Scientist: The target is the bacterial toxin HigB: MIQNFRCKETERLFRRQYSLTLPPSIQRIAQRKLAILDAAEKIEDLRVPPGNRLEKLKGDRQDQYSIRINEQWRICFRWDNGNILDVEIVDYHR

The starting binder is a nanobody, numbered sequentially rather than by an antibody scheme: EVQLVESGGGLVQAGGSLRLSCAASGSLSDVVVVGWYRQAPGKQRVVVASIFFDDETDYSNSVKGRFTISRDNAKNTVYLQMNSLKPEDTAVYYCWLLIWRRGSYWGQGTQVTVSS

Modelled complex:
């Protein structure tokens, strides 16, 4: 279950509101994936859909996981016993 | 509380087709996402197809273009149409679903064997 967000725009999409700063093309996909995050009870639940490409992050984000929105955008979060924290949509293109 | 029963598995020649069914004991109305997993002998169970509550689908690269997931809410059933089957598709196939406020549930699996 999602407990909090790291950015306002991610929270707006979770609440099914439009974001003015995120690309329109990712917003419905992101909302769908945020719904899965909120419903998940085990980290393994996040392996669906296949395109999530669930990954534990390294370096500066070594306590976080990501799921993919597309080749450029990801949702990053922390996992704590079924609680999902610091949810953030991140641009991985550069 | 929710029971899932897969059927439709069996032996098929390479290039053939099978349709798997997953019958749920309850309504699919609260389902967030349904997935089909497969597990080849000695390998980990991996997801190959999914369908969301809004009917959007997603597939692994290994099955994209060959497999189609669908559902019939009136029958509380999810399907996996498997075409152009290859020997590497040989696995036990499992239905899986995630339900709002209730978590995830697994079926018992159905064997698919593709002979060359």
């Amino acid at each position: 279950m999602i407990q909090n967000f790291r950015c306002k725009e991610t929270e707006r999409l979770f609440r099914r509101q439009y974001s003015l700063t995120l690309p329109p093309s990712i917003q419905r996909i992101a909302q769908r994936k945020l719904a899965i995050l909120d419903a998940a009870e085990k980290i393994e639940d996040l392996r669906v859909p296949p395109g999530n490409r669930l990954e534990k992050l390294k370096g500066d984000r070594q306590d976080q996981y990501s799921i993919r929105i597309n080749e450029q955008w990801r949702i990053c979060f922390r996992w704590d016993n079924g609680n999902i924290l610091d949810v953030e949509i991140v641009d991985y293109h550069r | 509380e929710v029971q899932l029963v897969e059927s439709g598995g069996g032996l098929v020649q390479a290039g053939g087709s099978l349709r798997l069914s997953c019958a749920a004991s309850g309504s699919l109305s609260d389902v967030v996402v349904v997935g089909w997993y497969r597990q080849a002998p000695g390998k980990q169970r991996v997801v190959v197809a999914s369908i969301f509550f809004d009917d959007e689908t997603d597939y692994s690269n290994s099955v994209k273009g060959r497999f189609t997931i669908s559902r019939d809410n009136a029958k509380n059933t999810v399907y996996l149409q498997m075409n152009s089957l290859k020997p590497e598709d040989t696995a036990v196939y499992y239905c899986w679903l995630l339900i709002w406020r209730r978590g995830s549930y697994w079926g018992q699996g159905t064997q698919v064997t593709v002979s060359s």

Where do they meet?

Colleague: The nanobody's CDR loops and some framework residues cover a helical stretch of HigB bearing R32, I36 and A39, and the nearby segment with D45, V48, P49, P50 and G51. All structures here are computed, and each substitution's effect is inferred from the modelled interface rather than measured. We compare every candidate with the template, meaning the best design so far.

Scientist: Is L98F, in CDR3, worth pursuing for binding?

Colleague: No, it is predicted to bind far worse. The leucine rests against the target's A39, whereas with phenylalanine the binder cannot be placed reliably. A rigid ring may be too bulky for that space.

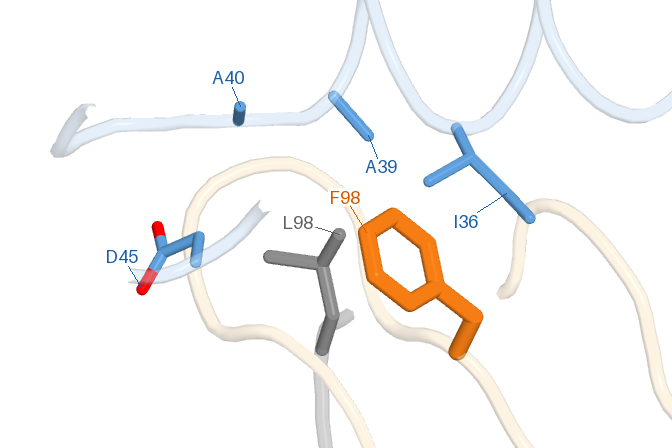
L98F is shown near the target's I36, A39, A40 and D45, with the old side chain gray, the new one orange and target residues blue. Each close-up shows one of several predicted models, with close polar atoms joined by dashes; the text goes by what most predictions agree on, which may be fewer bonds.

Scientist: With W96V, also in CDR3, would you call the result a stronger or weaker binder?

Colleague: Much weaker, by prediction. The tryptophan lies across the target's D45 and V48, and the valine candidate has no dependable docked arrangement. Valine is hydrophobic too, but probably too short to replace that broad surface.

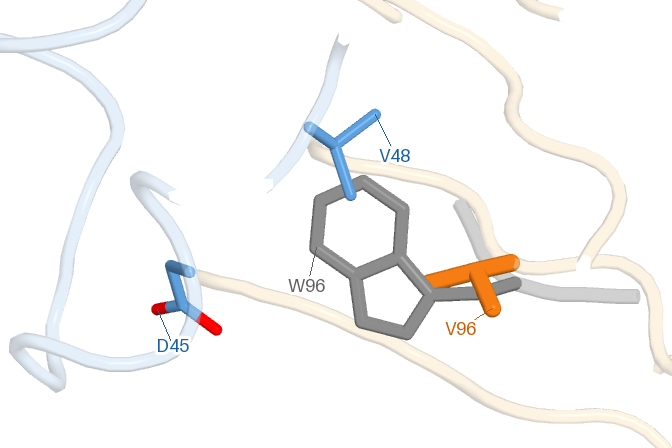
W96V is shown with the target's D45 and V48.

Scientist: Does F53Y, in CDR2, push affinity up or down?

Colleague: Up, in the model. Phenylalanine only grazes the target's R16, R32 and A35, while tyrosine hydrogen-bonds to R16 and settles against R32. The binder's V32 also gains contact with the target's A35, and its L98 with I36. The added hydroxyl plausibly anchors the ring among the arginines. F53Y joins the template.

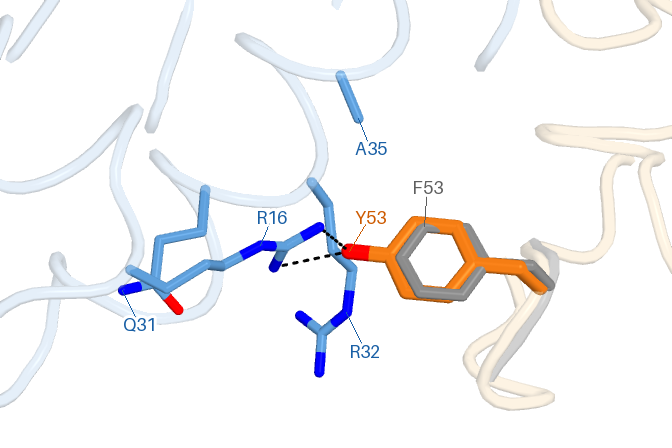
F53Y is shown with the target's R16, Q31, R32 and A35.

Scientist: Would E56V, in CDR2, strengthen the grip?

Colleague: No, predicted binding stays roughly where it is. Glutamate touches the target's R32 and forms a salt bridge with it; valine keeps only the touch. The bridge seems dispensable, perhaps because the binder's D54 also pairs with R32. The template keeps E56.

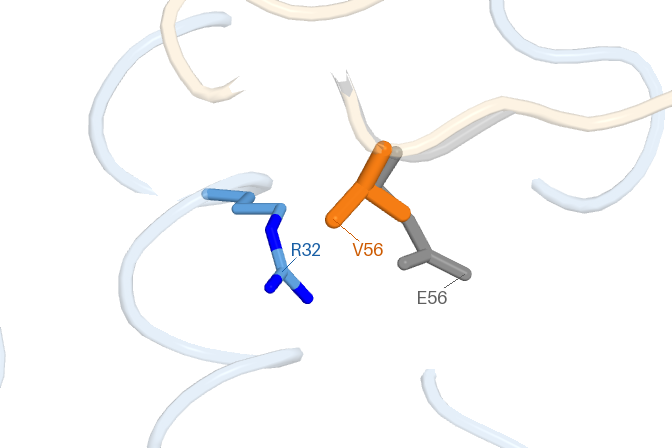
E56V is shown with the target's R32.

Scientist: How does W100R, in CDR3, compare with the template?

Colleague: It probably underperforms, going by the prediction. Tryptophan leans on the target's D38, but arginine hardly reaches D38 or A39, and forms no salt bridge despite the opposite charge. The binder's G103 gains a backbone hydrogen bond to the target's A39, yet its Y53–R16, E56–R32 and V47–V48 links to the target disappear. The ring may help seat the whole binder.

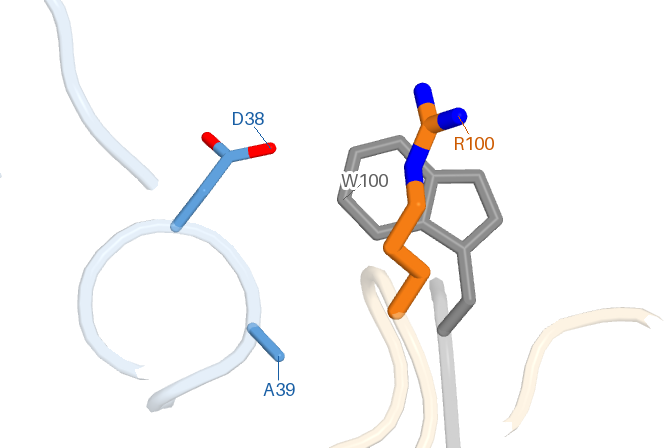
W100R is shown with the target's D38 and A39.

Scientist: Does V33W, in CDR1, tend to improve or spoil binding?

Colleague: It is expected to spoil it badly. Valine sits against the target's I36 and V48; tryptophan meets I36, P49 and P50 instead, and the binder shifts. New contacts appear, including a salt bridge from the binder's E56 to the target's R28, but the binder's F52 leaves I36 and P49, and its V47 leaves V48. The large ring seems to push the binder out of position.

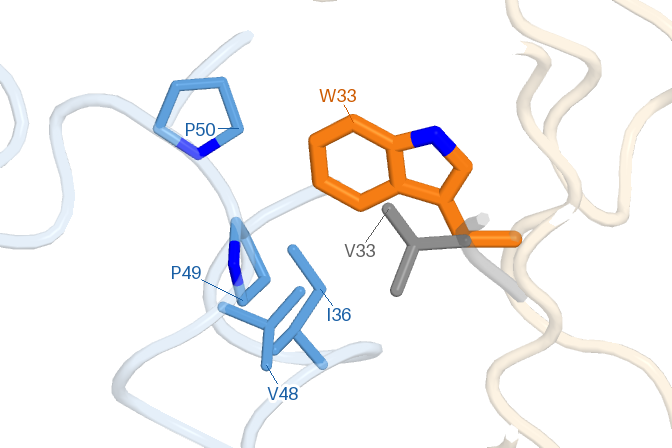
V33W is shown with the target's I36, V48, P49 and P50.

Scientist: Is W96V worth pursuing now that the template carries Y53?

Colleague: No, the prediction is again far worse. Without the ring over the target's D45 and V48, no trustworthy complex emerges. The tyrosine evidently cannot compensate.

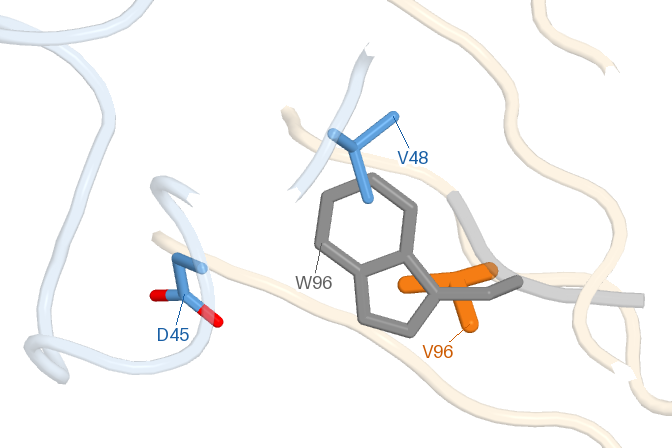
W96V is shown with the target's D45 and V48.

Scientist: Would W96R make a stronger or weaker binder?

Colleague: A far weaker one, as computed. Arginine might in principle pair with the target's D45, but the binder's placement becomes uncertain. Taken with valine, this suggests that the tryptophan's flat face over D45 and V48 matters, and that neither a small hydrophobe nor a positive charge replaces it.

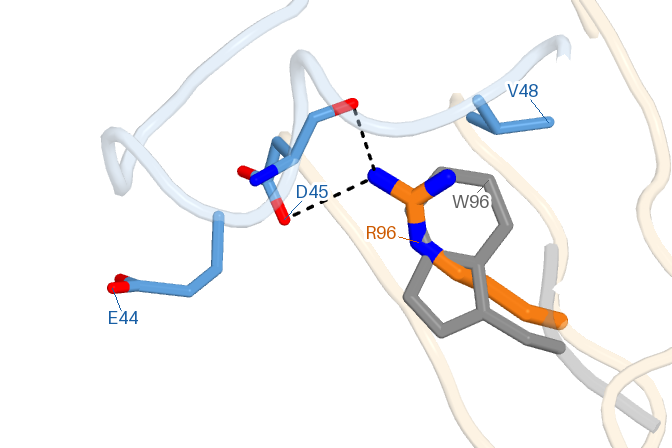
W96R is shown with the target's E44, D45 and V48.

Scientist: Does L98F move affinity up or down on the Y53 template?

Colleague: Sharply down, the model says. Leucine here nestles among the target's I36, A39 and D45, and phenylalanine once more leaves the docking unresolved. That fits a snug space with little room for a ring.

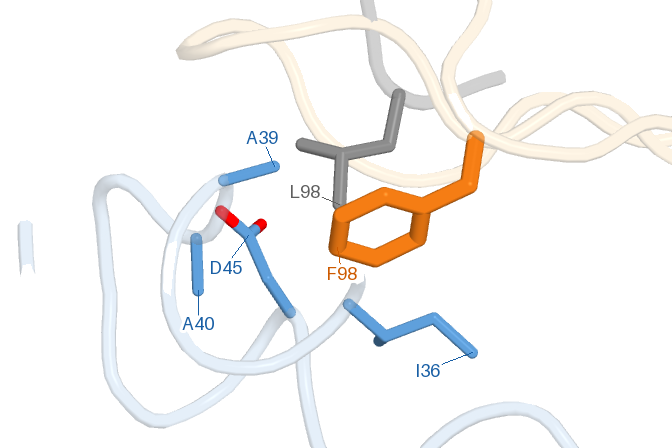
L98F is shown with the target's I36, A39, A40 and D45.

Scientist: Would D58K, in CDR2, tighten the binder's hold?

Colleague: No, it weakens the predicted grip. Aspartate lies against the target's P49 and P50 and hydrogen-bonds to the backbone of G51; lysine makes no lasting contact. Other contacts rearrange, with gains around the target's V48 and P49, while the binder's V33 and F52 lose I36. A short carboxylate can accept a backbone hydrogen bond, which lysine's side chain cannot, and that probably matters here.

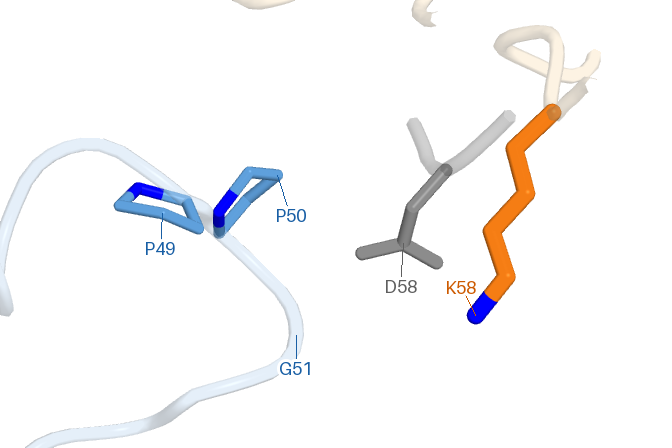
D58K is shown with the target's P49, P50 and G51.

Scientist: How does Y59L, next door, measure up?

Colleague: It probably matches the template in predicted binding. Either side chain only brushes the target's P50, so little seems to depend on it. The binder's S60 gains contact with P50 without evident benefit, and Y59 stays.

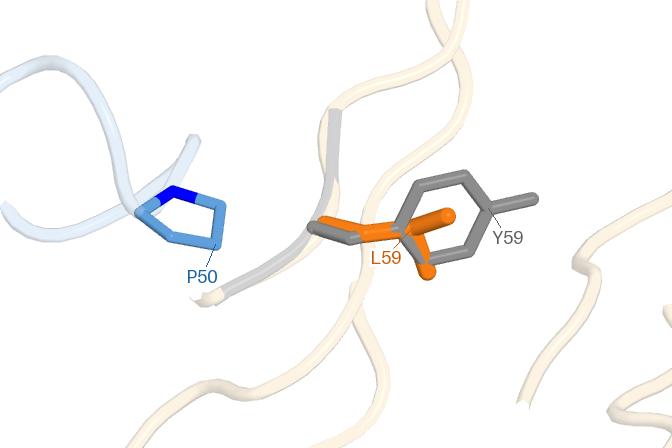
Y59L is shown with the target's P50.

Scientist: Does V33I improve or spoil binding?

Colleague: It tends to improve it in the model. Isoleucine keeps valine's contacts with the target's I36 and V48 and extends to P49, while the binder's W100 picks up A35. One extra carbon seems to fill this hydrophobic space, where tryptophan overfills it. The template now carries V33I+F53Y.

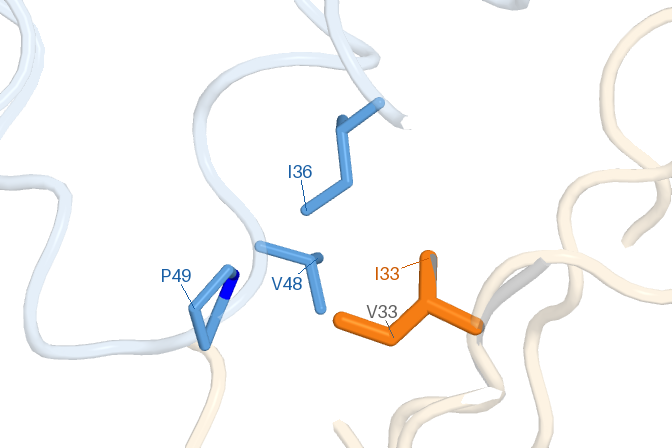
V33I is shown with the target's I36, V48 and P49.

Scientist: Is W100R worth pursuing on that template?

Colleague: No, it is expected to bind worse. Tryptophan now covers the target's A35, D38 and A39, whereas arginine ends up near the target's R16, where like charges may repel. The binder's S50 also loses P49, and its D58 loses the bond to G51. In both settings, giving up the ring disturbs distant contacts.

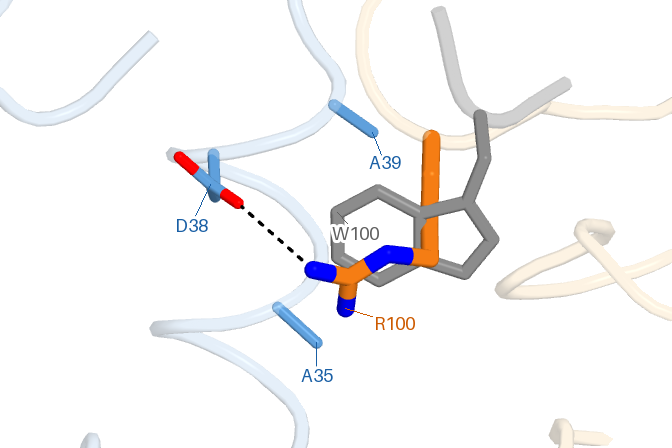
W100R is shown with the target's A35, D38 and A39.

Scientist: Would you call G35R, in CDR1, stronger or weaker?

Colleague: Far weaker, according to the prediction. Glycine just skims the target's V48, and with arginine no credible binding arrangement is found. There is probably no room for a long, charged side chain, so even a position making little contact can be restrictive.

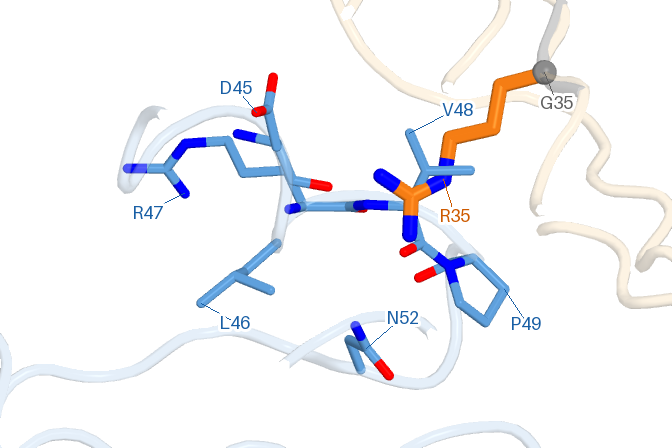
G35R, laid onto the template's pose, is shown with the target's D45, L46, R47, V48, P49 and N52.

Scientist: Which way does G103L, in CDR3, push affinity?

Colleague: Down, as modelled. Leucine, like glycine, scarcely meets the target's E41, but the loop's other contacts change. The binder's L98 gains the target's A40, and its R102 gains M1 and A39. Meanwhile its W100 loses D38 and A39, and its S104 loses a hydrogen bond to D45. Glycine's flexibility may permit a loop shape that leucine disfavors.

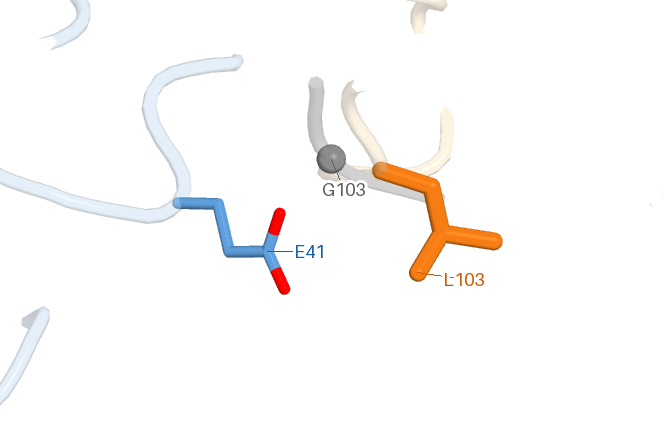
G103L is shown with the target's E41.

Scientist: Would F52A, in CDR2, strengthen the grip?

Colleague: Yes, it strengthens predicted binding. Phenylalanine contacts the target's R32, I36 and P49, and alanine retains only R32. The binder's Y53 gains A35, although its V32 loses A35 and its I33 loses I36. The contacts alone don't explain the improvement; possibly removing the ring relieves crowding. F52A enters the template.

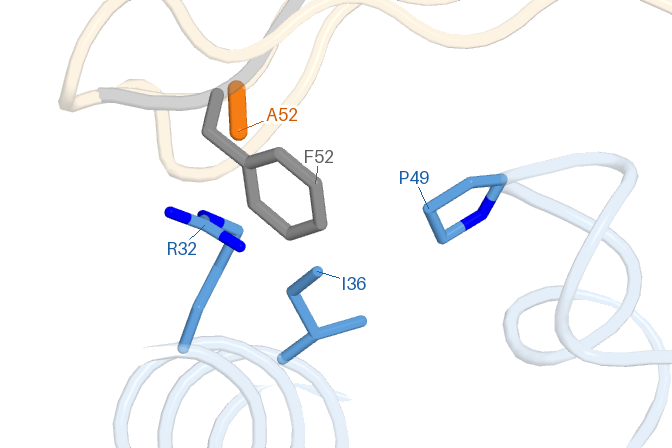
F52A is shown with the target's R32, I36 and P49.

Scientist: How does E56W compare with that template?

Colleague: The two are predicted to be about level. Tryptophan stays against the target's R32 and adds P49, but gives up glutamate's salt bridge. As with valine, the position appears tolerant, and E56 remains.

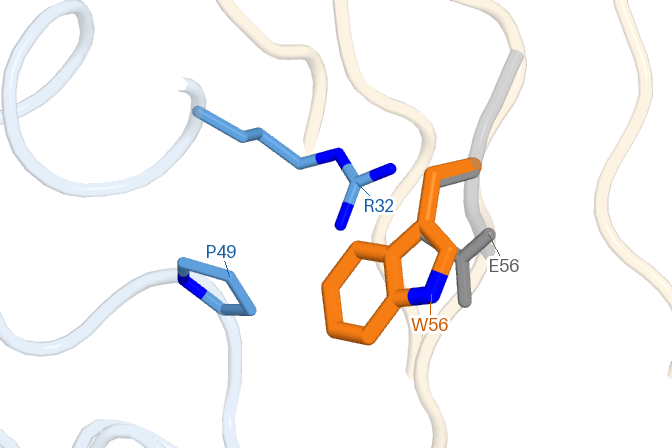
E56W is shown with the target's R32 and P49.

Scientist: Which design is best overall?

Colleague: The one with V33I+F52A+F53Y, which has a confidently modelled interface and is predicted to bind far better than the start: EVQLVESGGGLVQAGGSLRLSCAASGSLSDVVIVGWYRQAPGKQRVVVASIAYDDETDYSNSVKGRFTISRDNAKNTVYLQMNSLKPEDTAVYYCWLLIWRRGSYWGQGTQVTVSS

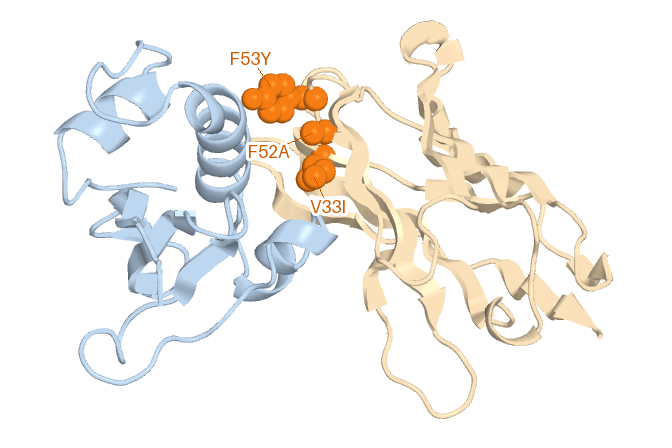
The final complex is shown with the target pale blue, the binder pale orange and the side chains that differ from the start as orange spheres.

Scientist: So what does this target want from a binder?

Colleague: The predictions favor closely fitted hydrophobic side chains at the center. On the binder, that means tryptophan at 96 over the target's D45 and V48, leucine at 98 beside A39, isoleucine at 33 against V48 and P49, and tryptophan at 100 by A39. They favor polar anchors around that core: tyrosine at 53 for the target's R16 and aspartate at 58 for the G51 backbone. The binder's D54 salt bridge to R32 and S104 hydrogen bond to D45 are also present, though neither residue is tested directly.

Alanine is preferred to phenylalanine at binder position 52, and glycine is best kept at 35 and 103, while 56 and 59 tolerate the changes tried. The predictions argue against aromatic bulk at 33 or 98, shrinking 96 to valine, and positive charge at 35, 58, 96 or 100, even where an acidic target residue lies close by.